# A helical minibinder against a Chloroflexota ester cyclase

The starting design was a 63-residue minibinder that laid its first and third helices against an ester cyclase from unclassified Chloroflexota. Every structure and every effect on binding described here came from computation, not experiment.

Target sequence, possibly one domain of the protein: MAIAQQQKTADTQTSNANDFRAAMASASARDHASFEAHLRDDVTFVNPMVGTVDKAGFRAFHTALWTGLPDINYKVERTVSEGDTVVGECTVTGTQRGELAGVPATNKWVKVPVIFIVDYENGKAKRWSSYLDTATLLRQIGAMK

Starting binder: SELYAQALFIALFMKNYSGLTFSEESKKRAEKFIKGPKESHTEEEIEEFLKFARKEIKKASEK

This is the structural model for those sequences.
């Protein structure tokens, strides 16, 4: 019984970590529908800029981001799993060929480390948190000095 | 300050992002924040703007 439970937990963690990597691939393709298929309908999105929003706010933030960075890529450096939580250490890159948050295109390279913390429920993300150095991002796009 | 950077991003987002609808009052408040010099904002003023702006984003996205 204890061995079977440990294997079932490990299988679930592996499945969730694989799901996280697939979700990041969908985001790197800037495919809202494919990315949102990884999320529960009642998902909560949290980040230091927009705060706490639902799935529609999730889409609004990413639409703005992906418009500014039409070649955005979410490279997964590694994952760590605990229970039904996946922590993704990622590097987000892109070239600012579009307007981002009112800042005209700079055509400069953007590279920001981001930590994602995703809580899973029944194989889909229930809570998706993002942590990043906002000042670094704003300096790279010329919105701050 | 990271707190200022967060507030500045959300102010720019509210002012310029066309995919959500914000009241003219909210957009004017965001513009006022953007135009003020960085050093003119106390930590308390930045936190008040952040709280206001995050509430407005949440309202606009839930429509």
């Amino acid at each position: 019984m204890a061995i079977a439970q440990q294997q079932k937990t490990a299988d679930t963690q592996t499945s969730n970590a694989n799901d996280f990597r697939a979700a990041m691939a969908s985001a790197s393709a800037r495919d809202h529908a494919s990315f949102e298929a990884h999320l529960r309908d009642d998902v909560t999105f949290v980040n230091p800029m927009v705060g706490t929003v639902d799935k529609a706010g999730f889409r609004a933030f990413h639409t703005a981001l992906w418009t500014g960075l039409p070649d955005i890529n979410y490279k997964v450096e590694r994952t760590v799993s605990e229970g039904d939580t996946v922590v993704g250490e990622c590097t987000v890159t892109g070239t600012q060929r579009g307007e981002l948050a009112g800042v005209p295109a700079t055509n400069k390279w953007v590279k920001v480390p981001v930590i994602f913390i995703v809580d899973y429920e029944n194989g889909k993300a229930k809570r998706w948190s993002s942590y990043l150095d906002t000042a670094t991002l704003l300096r790279q796009i010329g919105a701050m000095k | 300050s990271e707190l200022y950077a967060q507030a500045l991003f959300i102010a720019l987002f509210m002012k310029n992002y066309s995919g959500l609808t914000f009241s003219e009052e909210s957009k004017k408040r965001a513009e006022k924040f953007i135009k003020g010099p960085k050093e003119s904002h106390t930590e308390e003023e930045i936190e008040e703007f952040l709280k206001f702006a995050r509430k407005e984003i949440k309202k606009a996205s839930e429509k």

Helix 1 supplied most of the interface. Its Phe9 sat among target Met49, Phe61, Leu100, Ala101 and Leu138, and its Phe13 lay against target Ala60, Phe61 and Ala64. Near the amino terminus, binder Glu2 hydrogen-bonded to target Thr134 and Ala135, while in helix 3, Arg54 bonded to the backbone of target Pro48. Each candidate was built on the running best, initially this design, and compared with it.

## The rim of the interface

The first candidate was p.Gln6Glu + p.Tyr17Phe. In helix 1, Gln6 had touched target Pro48 and Thr134, and in the following loop, Tyr17 had covered target Ala60, Thr63 and Ala64. The pair was computed to be unfavorable and gave no reliable pose. Either the new charge or the missing hydroxyl could have been responsible.

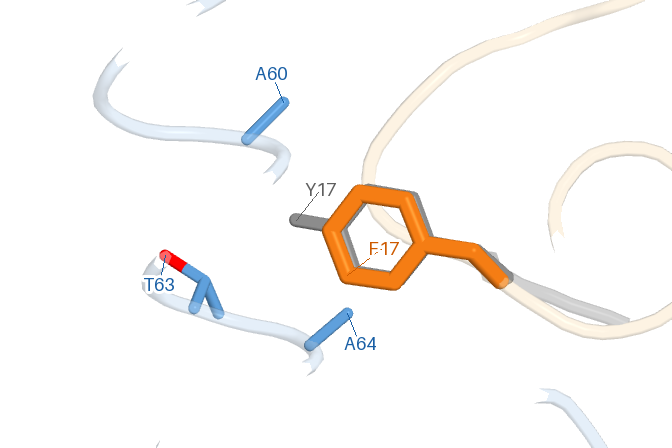
The p.Tyr17Phe replacement, laid onto the earlier pose, with the old side chain in gray, the new one in orange, and target Ala60, Thr63 and Ala64 in blue. Dashes in these pictures mark polar contacts in a single prediction; the description keeps to bonds found in a majority of the models.

Next, p.Glu2Arg + p.Tyr4Ile + p.Asn16Tyr altered both ends of helix 1. Glu2 had made its hydrogen bonds close to the like charge of target Asp133, Tyr4 had rested on target Met144, and Asn16 had met target Ala101 and Gly102. The computed effect was strongly unfavorable, and the binder could not be placed with confidence. Arginine might have relieved the charge repulsion, but its side chain cannot accept hydrogen bonds as glutamate does. Its share of the loss could not be separated from that of the other replacements.

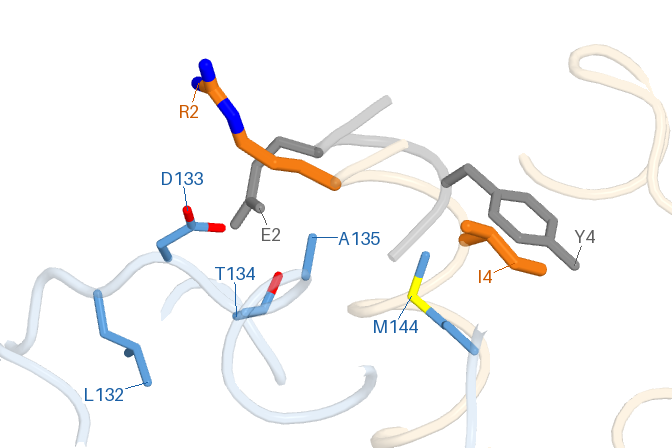
The p.Glu2Arg + p.Tyr4Ile replacements near target Asp133, Thr134, Ala135 and Met144.

In helix 3, p.Ser61Leu replaced a small polar residue that had touched target Ala56. This was computed to be unfavorable. No dependable structure emerged, so it could only be inferred that leucine was too bulky or too nonpolar for this edge of the site.

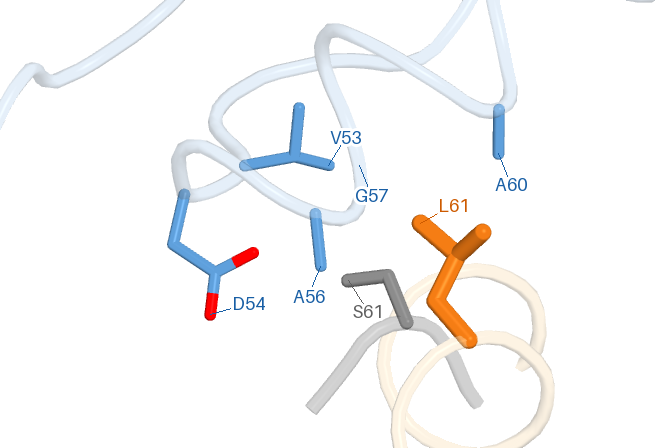
The p.Ser61Leu replacement beside target Val53, Asp54, Ala56 and Gly57.

The candidate p.Gln6Trp + p.Glu62His changed the glutamine next to target Pro48 and Thr134, together with a helix 3 glutamate close to the negative charge of target Asp54. The prediction was unfavorable and the pose uncertain. Any benefit from separating the acids was apparently outweighed, perhaps by the bulk of tryptophan.

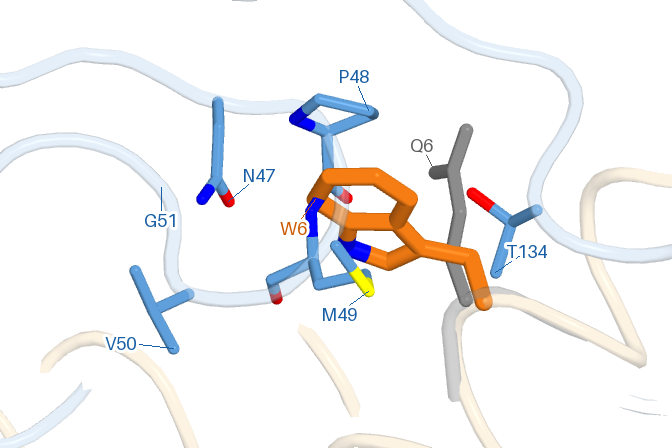
The p.Gln6Trp replacement, laid onto the earlier pose, near target Pro48, Met49, Val50 and Thr134.

In p.Ser18Gln + p.Leu20Phe + p.Ala53Leu, only the loop residue Leu20 had held a steady contact, with target Ala60. Ser18 in the loop and Ala53 in helix 3 had none. The set was computed to be unfavorable, with no trustworthy placement. Each side chain grew, which may have crowded the interface or the binder's own fold.

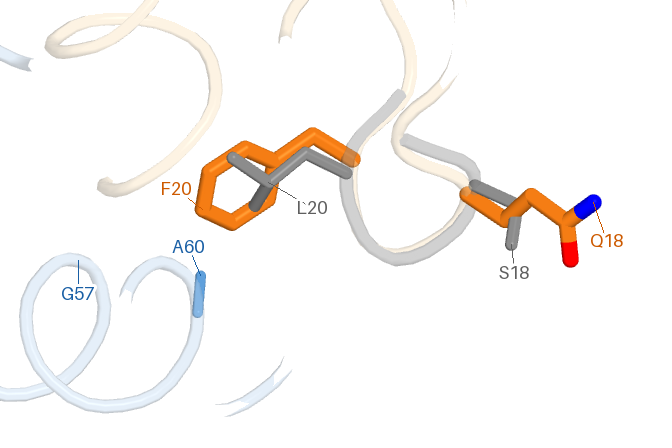
The p.Ser18Gln + p.Leu20Phe replacements with target Gly57 and Ala60.

## Along helix 1 and into the loop

With the starting design still the running best, p.Gln6Ile + p.Asn16Glu exchanged two amides, the first against target Pro48 and Thr134 and the second against target Ala101 and Gly102. Computation rated the pair strongly unfavorable and left its position unresolved. Plausible costs included a β-branched residue within a helix and a charge beside an uncharged target loop.

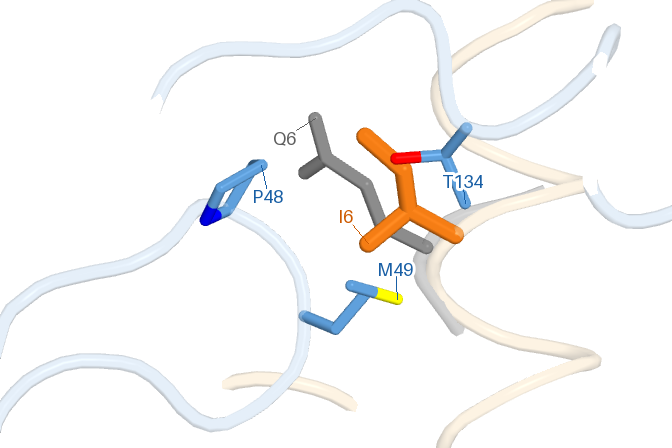
The p.Gln6Ile replacement, superimposed on the earlier pose, with target Pro48, Met49 and Thr134.

The combination p.Leu8Ile + p.Ile10Trp + p.Ser61Thr involved both contacting helices. Leu8 had touched target Leu138 and Met144, Ile10 had met target Val50, and Ser61 had lain by target Ala56. It was computed to be unfavorable. Without a credible pose, the cost could not be divided between the large indole and the new β-branches.

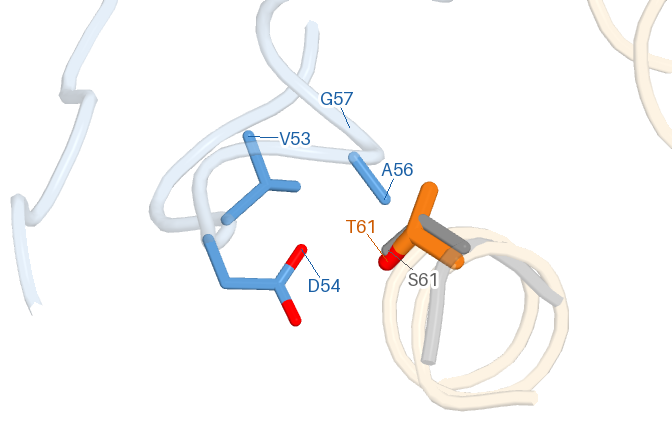
The p.Ser61Thr replacement, laid onto the earlier pose, beside target Val53, Asp54, Ala56 and Gly57.

On its own, p.Leu12Val shortened a helix 1 side chain that had reached target Ala101. The result was computed to be strongly unfavorable, and no convincing complex was found. Valine has less reach than leucine and is a poorer helix former, and either property could explain why so modest a change mattered so much.

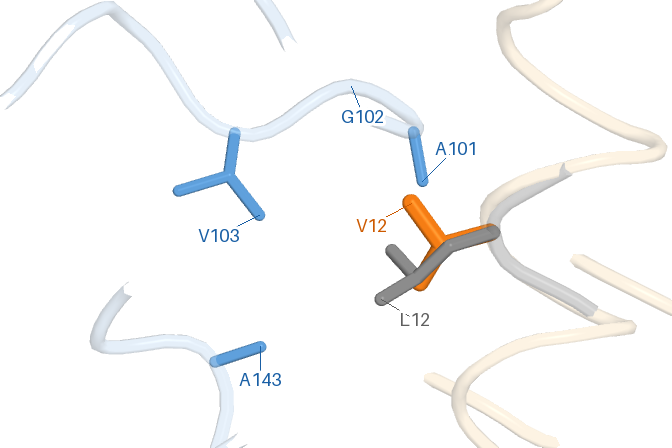
The p.Leu12Val replacement, superimposed on the earlier pose, near target Ala101, Gly102, Val103 and Ala143.

Two loop residues changed in p.Tyr17His + p.Lys38Glu. Tyr17 had lain across target Ala60, Thr63 and Ala64, whereas Lys38 had no stable partner on the target. This candidate was computed to be favorable and became the running best. His17 kept target Ala60 and Thr63, Glu38 grazed target Met144, and Phe13 gained target Val50. Meanwhile, binder Leu8, Arg54 and Ser61 lost target Met144, Val50 and Ala56, respectively. A smaller ring may have let the binder settle differently, but these mixed changes did not clearly explain the gain or assign it to either replacement.

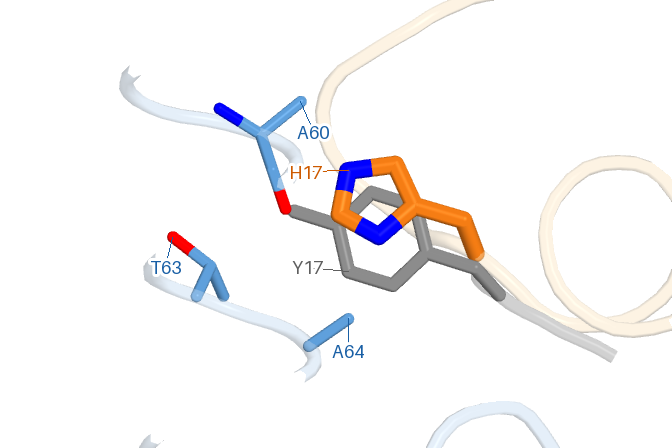
The p.Tyr17His replacement with target Ala60, Thr63 and Ala64.

## The surface around target Met49 and Val50

On this new background, p.Phe9Tyr added a hydroxyl to the ring lying among target Met49, Phe61, Ala101 and Leu138. The addition was computed to be unfavorable. Tyr9 kept the same neighbors, although binder Asn16 lost its contact with target Ala101. The likely cost was a polar group in a nonpolar pocket, with no hydrogen bond to repay the loss of water.

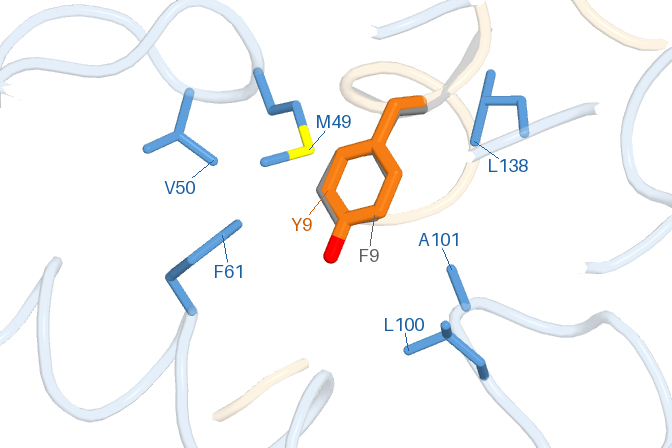
The p.Phe9Tyr replacement among target Met49, Phe61, Ala101 and Leu138.

The pair p.Leu8Val + p.Arg54Gln shortened the leucine touching target Leu138 and the arginine that bonded to the target's Pro48 backbone and lay against Gly51. Its computed effect was strongly unfavorable, and its pose was unreliable. Either shorter side chain may have failed to reach its partner.

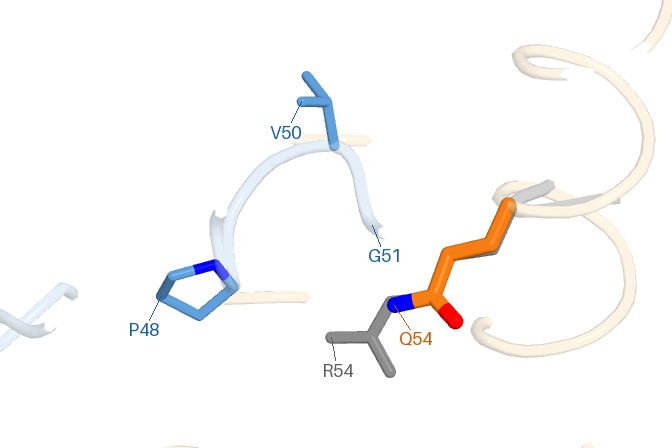
The p.Arg54Gln replacement near target Pro48, Val50 and Gly51.

The next candidate was p.Ile10Ala + p.Thr21Ser + p.Glu62Ser. Ile10 had rested on target Val50, the loop residue Thr21 had no lasting contact, and Glu62 by now only brushed target Asp54. Together they were computed to be favorable, and all were carried into the running best. Ala10 skimmed target Met49, Ser21 stayed clear of the target, Ser62 remained marginal at target Asp54, and binder Ala5 gained target Leu138. Alanine may have steadied helix 1 or let it sit closer, and removing an acid near Asp54 may also have helped, but neither change was tested alone.

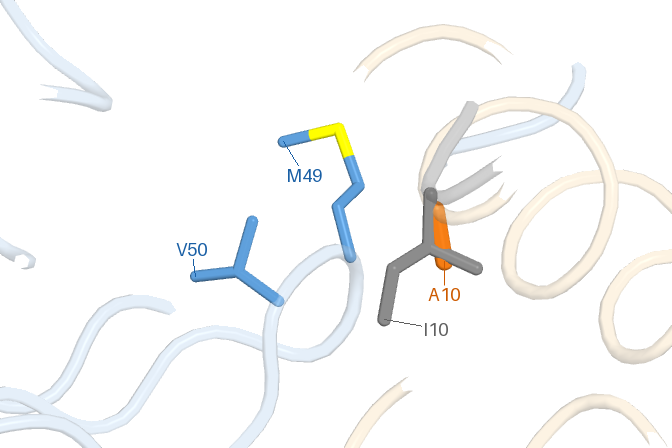
The p.Ile10Ala replacement beside target Met49 and Val50.

In helix 3, p.Ile57Trp enlarged a side chain that had touched target Val50. This was computed to be strongly unfavorable. Trp57 reached target Val50, Ala60 and Phe61, binder Leu12 and Phe13 gained target Ala101, and Arg54 regained target Val50. However, binder Ala5, Phe9 and Phe13 lost target Leu138, Leu100 and Val50, respectively. The indole probably competed for surface used by helix 1 and shifted it, so that its wider reach did not mean a better fit.

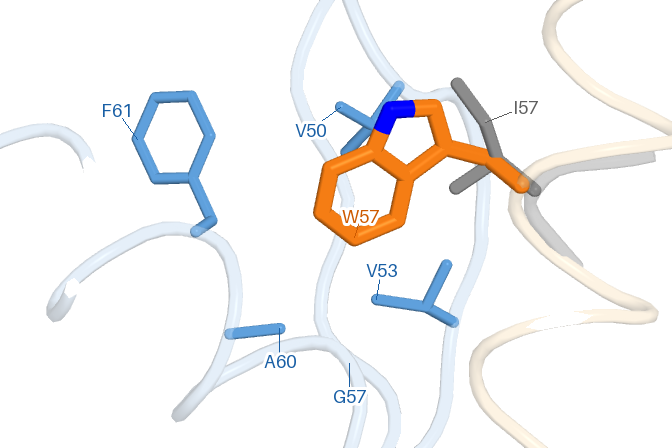
The p.Ile57Trp replacement with target Val50, Val53, Ala60 and Phe61.

With p.Phe9Ile, an aliphatic group replaced the ring that, in the running best, touched target Met49, Phe61, Leu100 and Leu138. The prediction was strongly unfavorable. Ile9 met target Met49, Ala101 and Leu138 but missed Phe61 and Leu100, while binder Ala5, Gln6 and Phe13 lost target Leu138, Thr134 and Ala64, respectively. Together with the milder penalty for tyrosine, this suggested that the pocket needed the length and flat face of a ring, preferably a wholly nonpolar one.

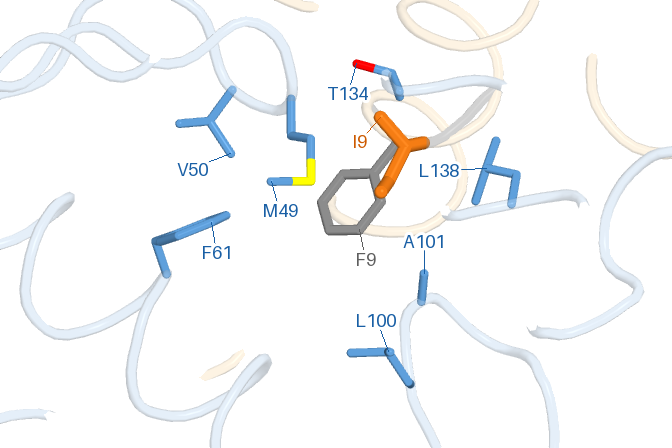
The p.Phe9Ile replacement among target Met49, Phe61, Leu100, Ala101 and Leu138.

## Helix 1, the loops and the end of helix 3

The candidate p.Gln6Trp + p.Ser18Asn + p.Ser62Asn changed widely separated sites. Gln6 had touched target Pro48 and Thr134, Ser18 had come to rest on target Thr63, and Ser62 had just reached target Asp54. It was computed to be strongly unfavorable, and no firm pose resulted. Every candidate that replaced Gln6 had fared worse, which hinted at a preference for glutamine, although other replacements were always present.

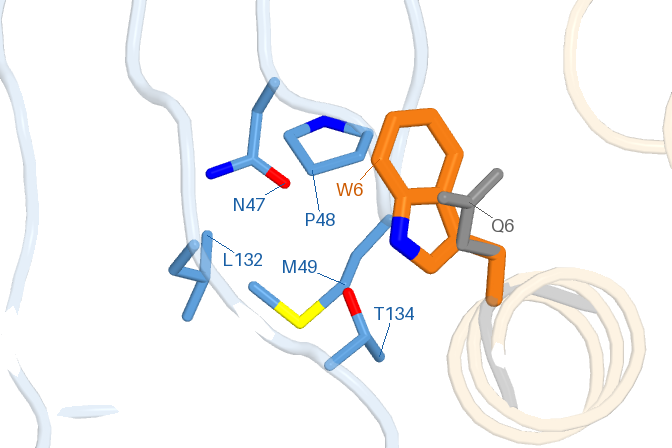
The p.Gln6Trp replacement, laid onto the earlier pose, near target Pro48, Met49, Leu132 and Thr134.

In p.Phe13Met + p.Glu38Met, methionines replaced a ring spanning target Val50, Ala60, Phe61 and Ala64 and a loop residue in slight contact with target Met144. The computed outcome was strongly unfavorable, with the binder's placement in doubt. Loss of the broad, rigid ring seemed the likelier cause, though position 38 could have contributed.

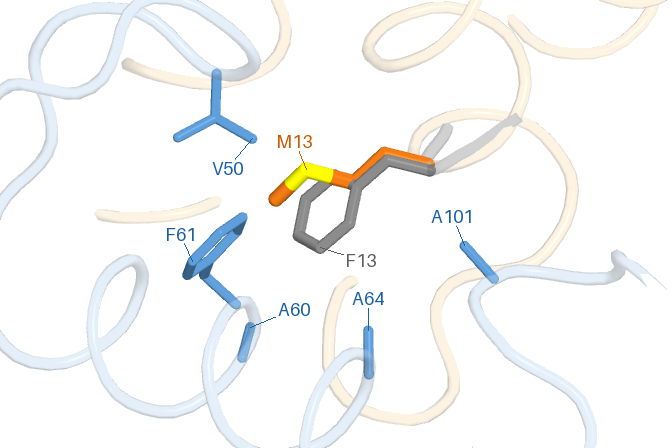
The p.Phe13Met replacement, superimposed on the earlier pose, with target Val50, Ala60, Phe61 and Ala64.

Near the end of helix 3, p.Ser62Tyr replaced the serine that had only grazed target Asp54. It was computed to be favorable and joined the running best. Tyr62 lay against target Val53 and Asp54 and hydrogen-bonded to the Val53 backbone. Neighboring Ser61 gained hydrogen bonds to the backbone of target Asp54 and Gly57, while Ala5 lost target Leu138. The tyrosine probably anchored the helix end and so held Ser61 near its partners.

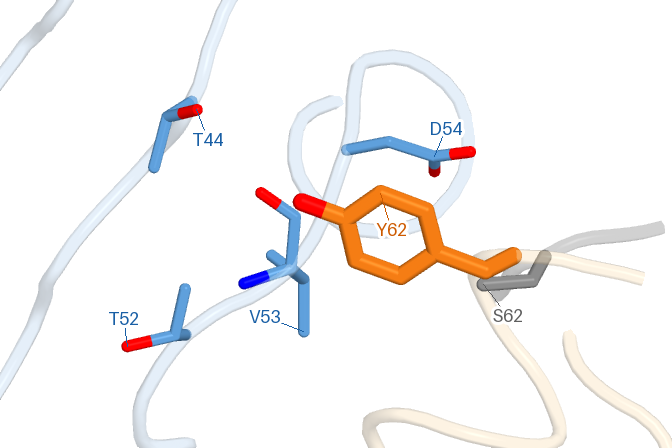
The p.Ser62Tyr replacement beside target Thr44, Thr52, Val53 and Asp54.

## The interface as a whole

The best design overall differed from the start by p.Ile10Ala + p.Tyr17His + p.Thr21Ser + p.Lys38Glu + p.Glu62Tyr. It was computed to be much more favorable than the start, and its interface was predicted with confidence.

Final binder: SELYAQALFAALFMKNHSGLSFSEESKKRAEKFIKGPEESHTEEEIEEFLKFARKEIKKASYK

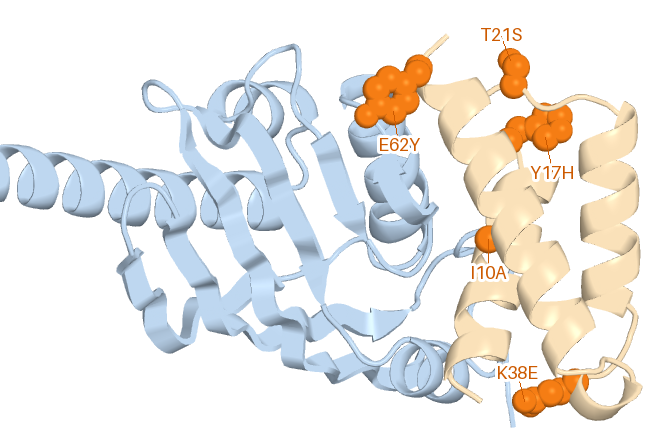
The final complex, with the target in pale blue, the binder in pale orange, and side chains that differ from the start as orange spheres.

The predictions favored a nonpolar face on helix 1, with Phe9 in the pocket formed by target Met49, Phe61, Leu100, Ala101 and Leu138, and Leu12 reaching target Ala101. Both preferences rested on single replacements. Phe13, across target Val50, Ala60, Phe61 and Ala64, completed that face, though it was changed only in combination.

Around this center, the predictions favored side chains able to hydrogen-bond to the target's backbone, notably a small serine at position 61 and a tyrosine at 62 beside target Val53 and Asp54. Less direct evidence supported keeping the backbone-bonding Glu2 and Arg54, along with Gln6 and Leu8. Alanine at 10 and histidine at 17 belonged to favorable combinations. The clearest things to avoid, for predicted binding, were a hydroxyl or the loss of the ring at position 9, a shorter β-branched residue at 12, tryptophan at 57 and leucine at 61.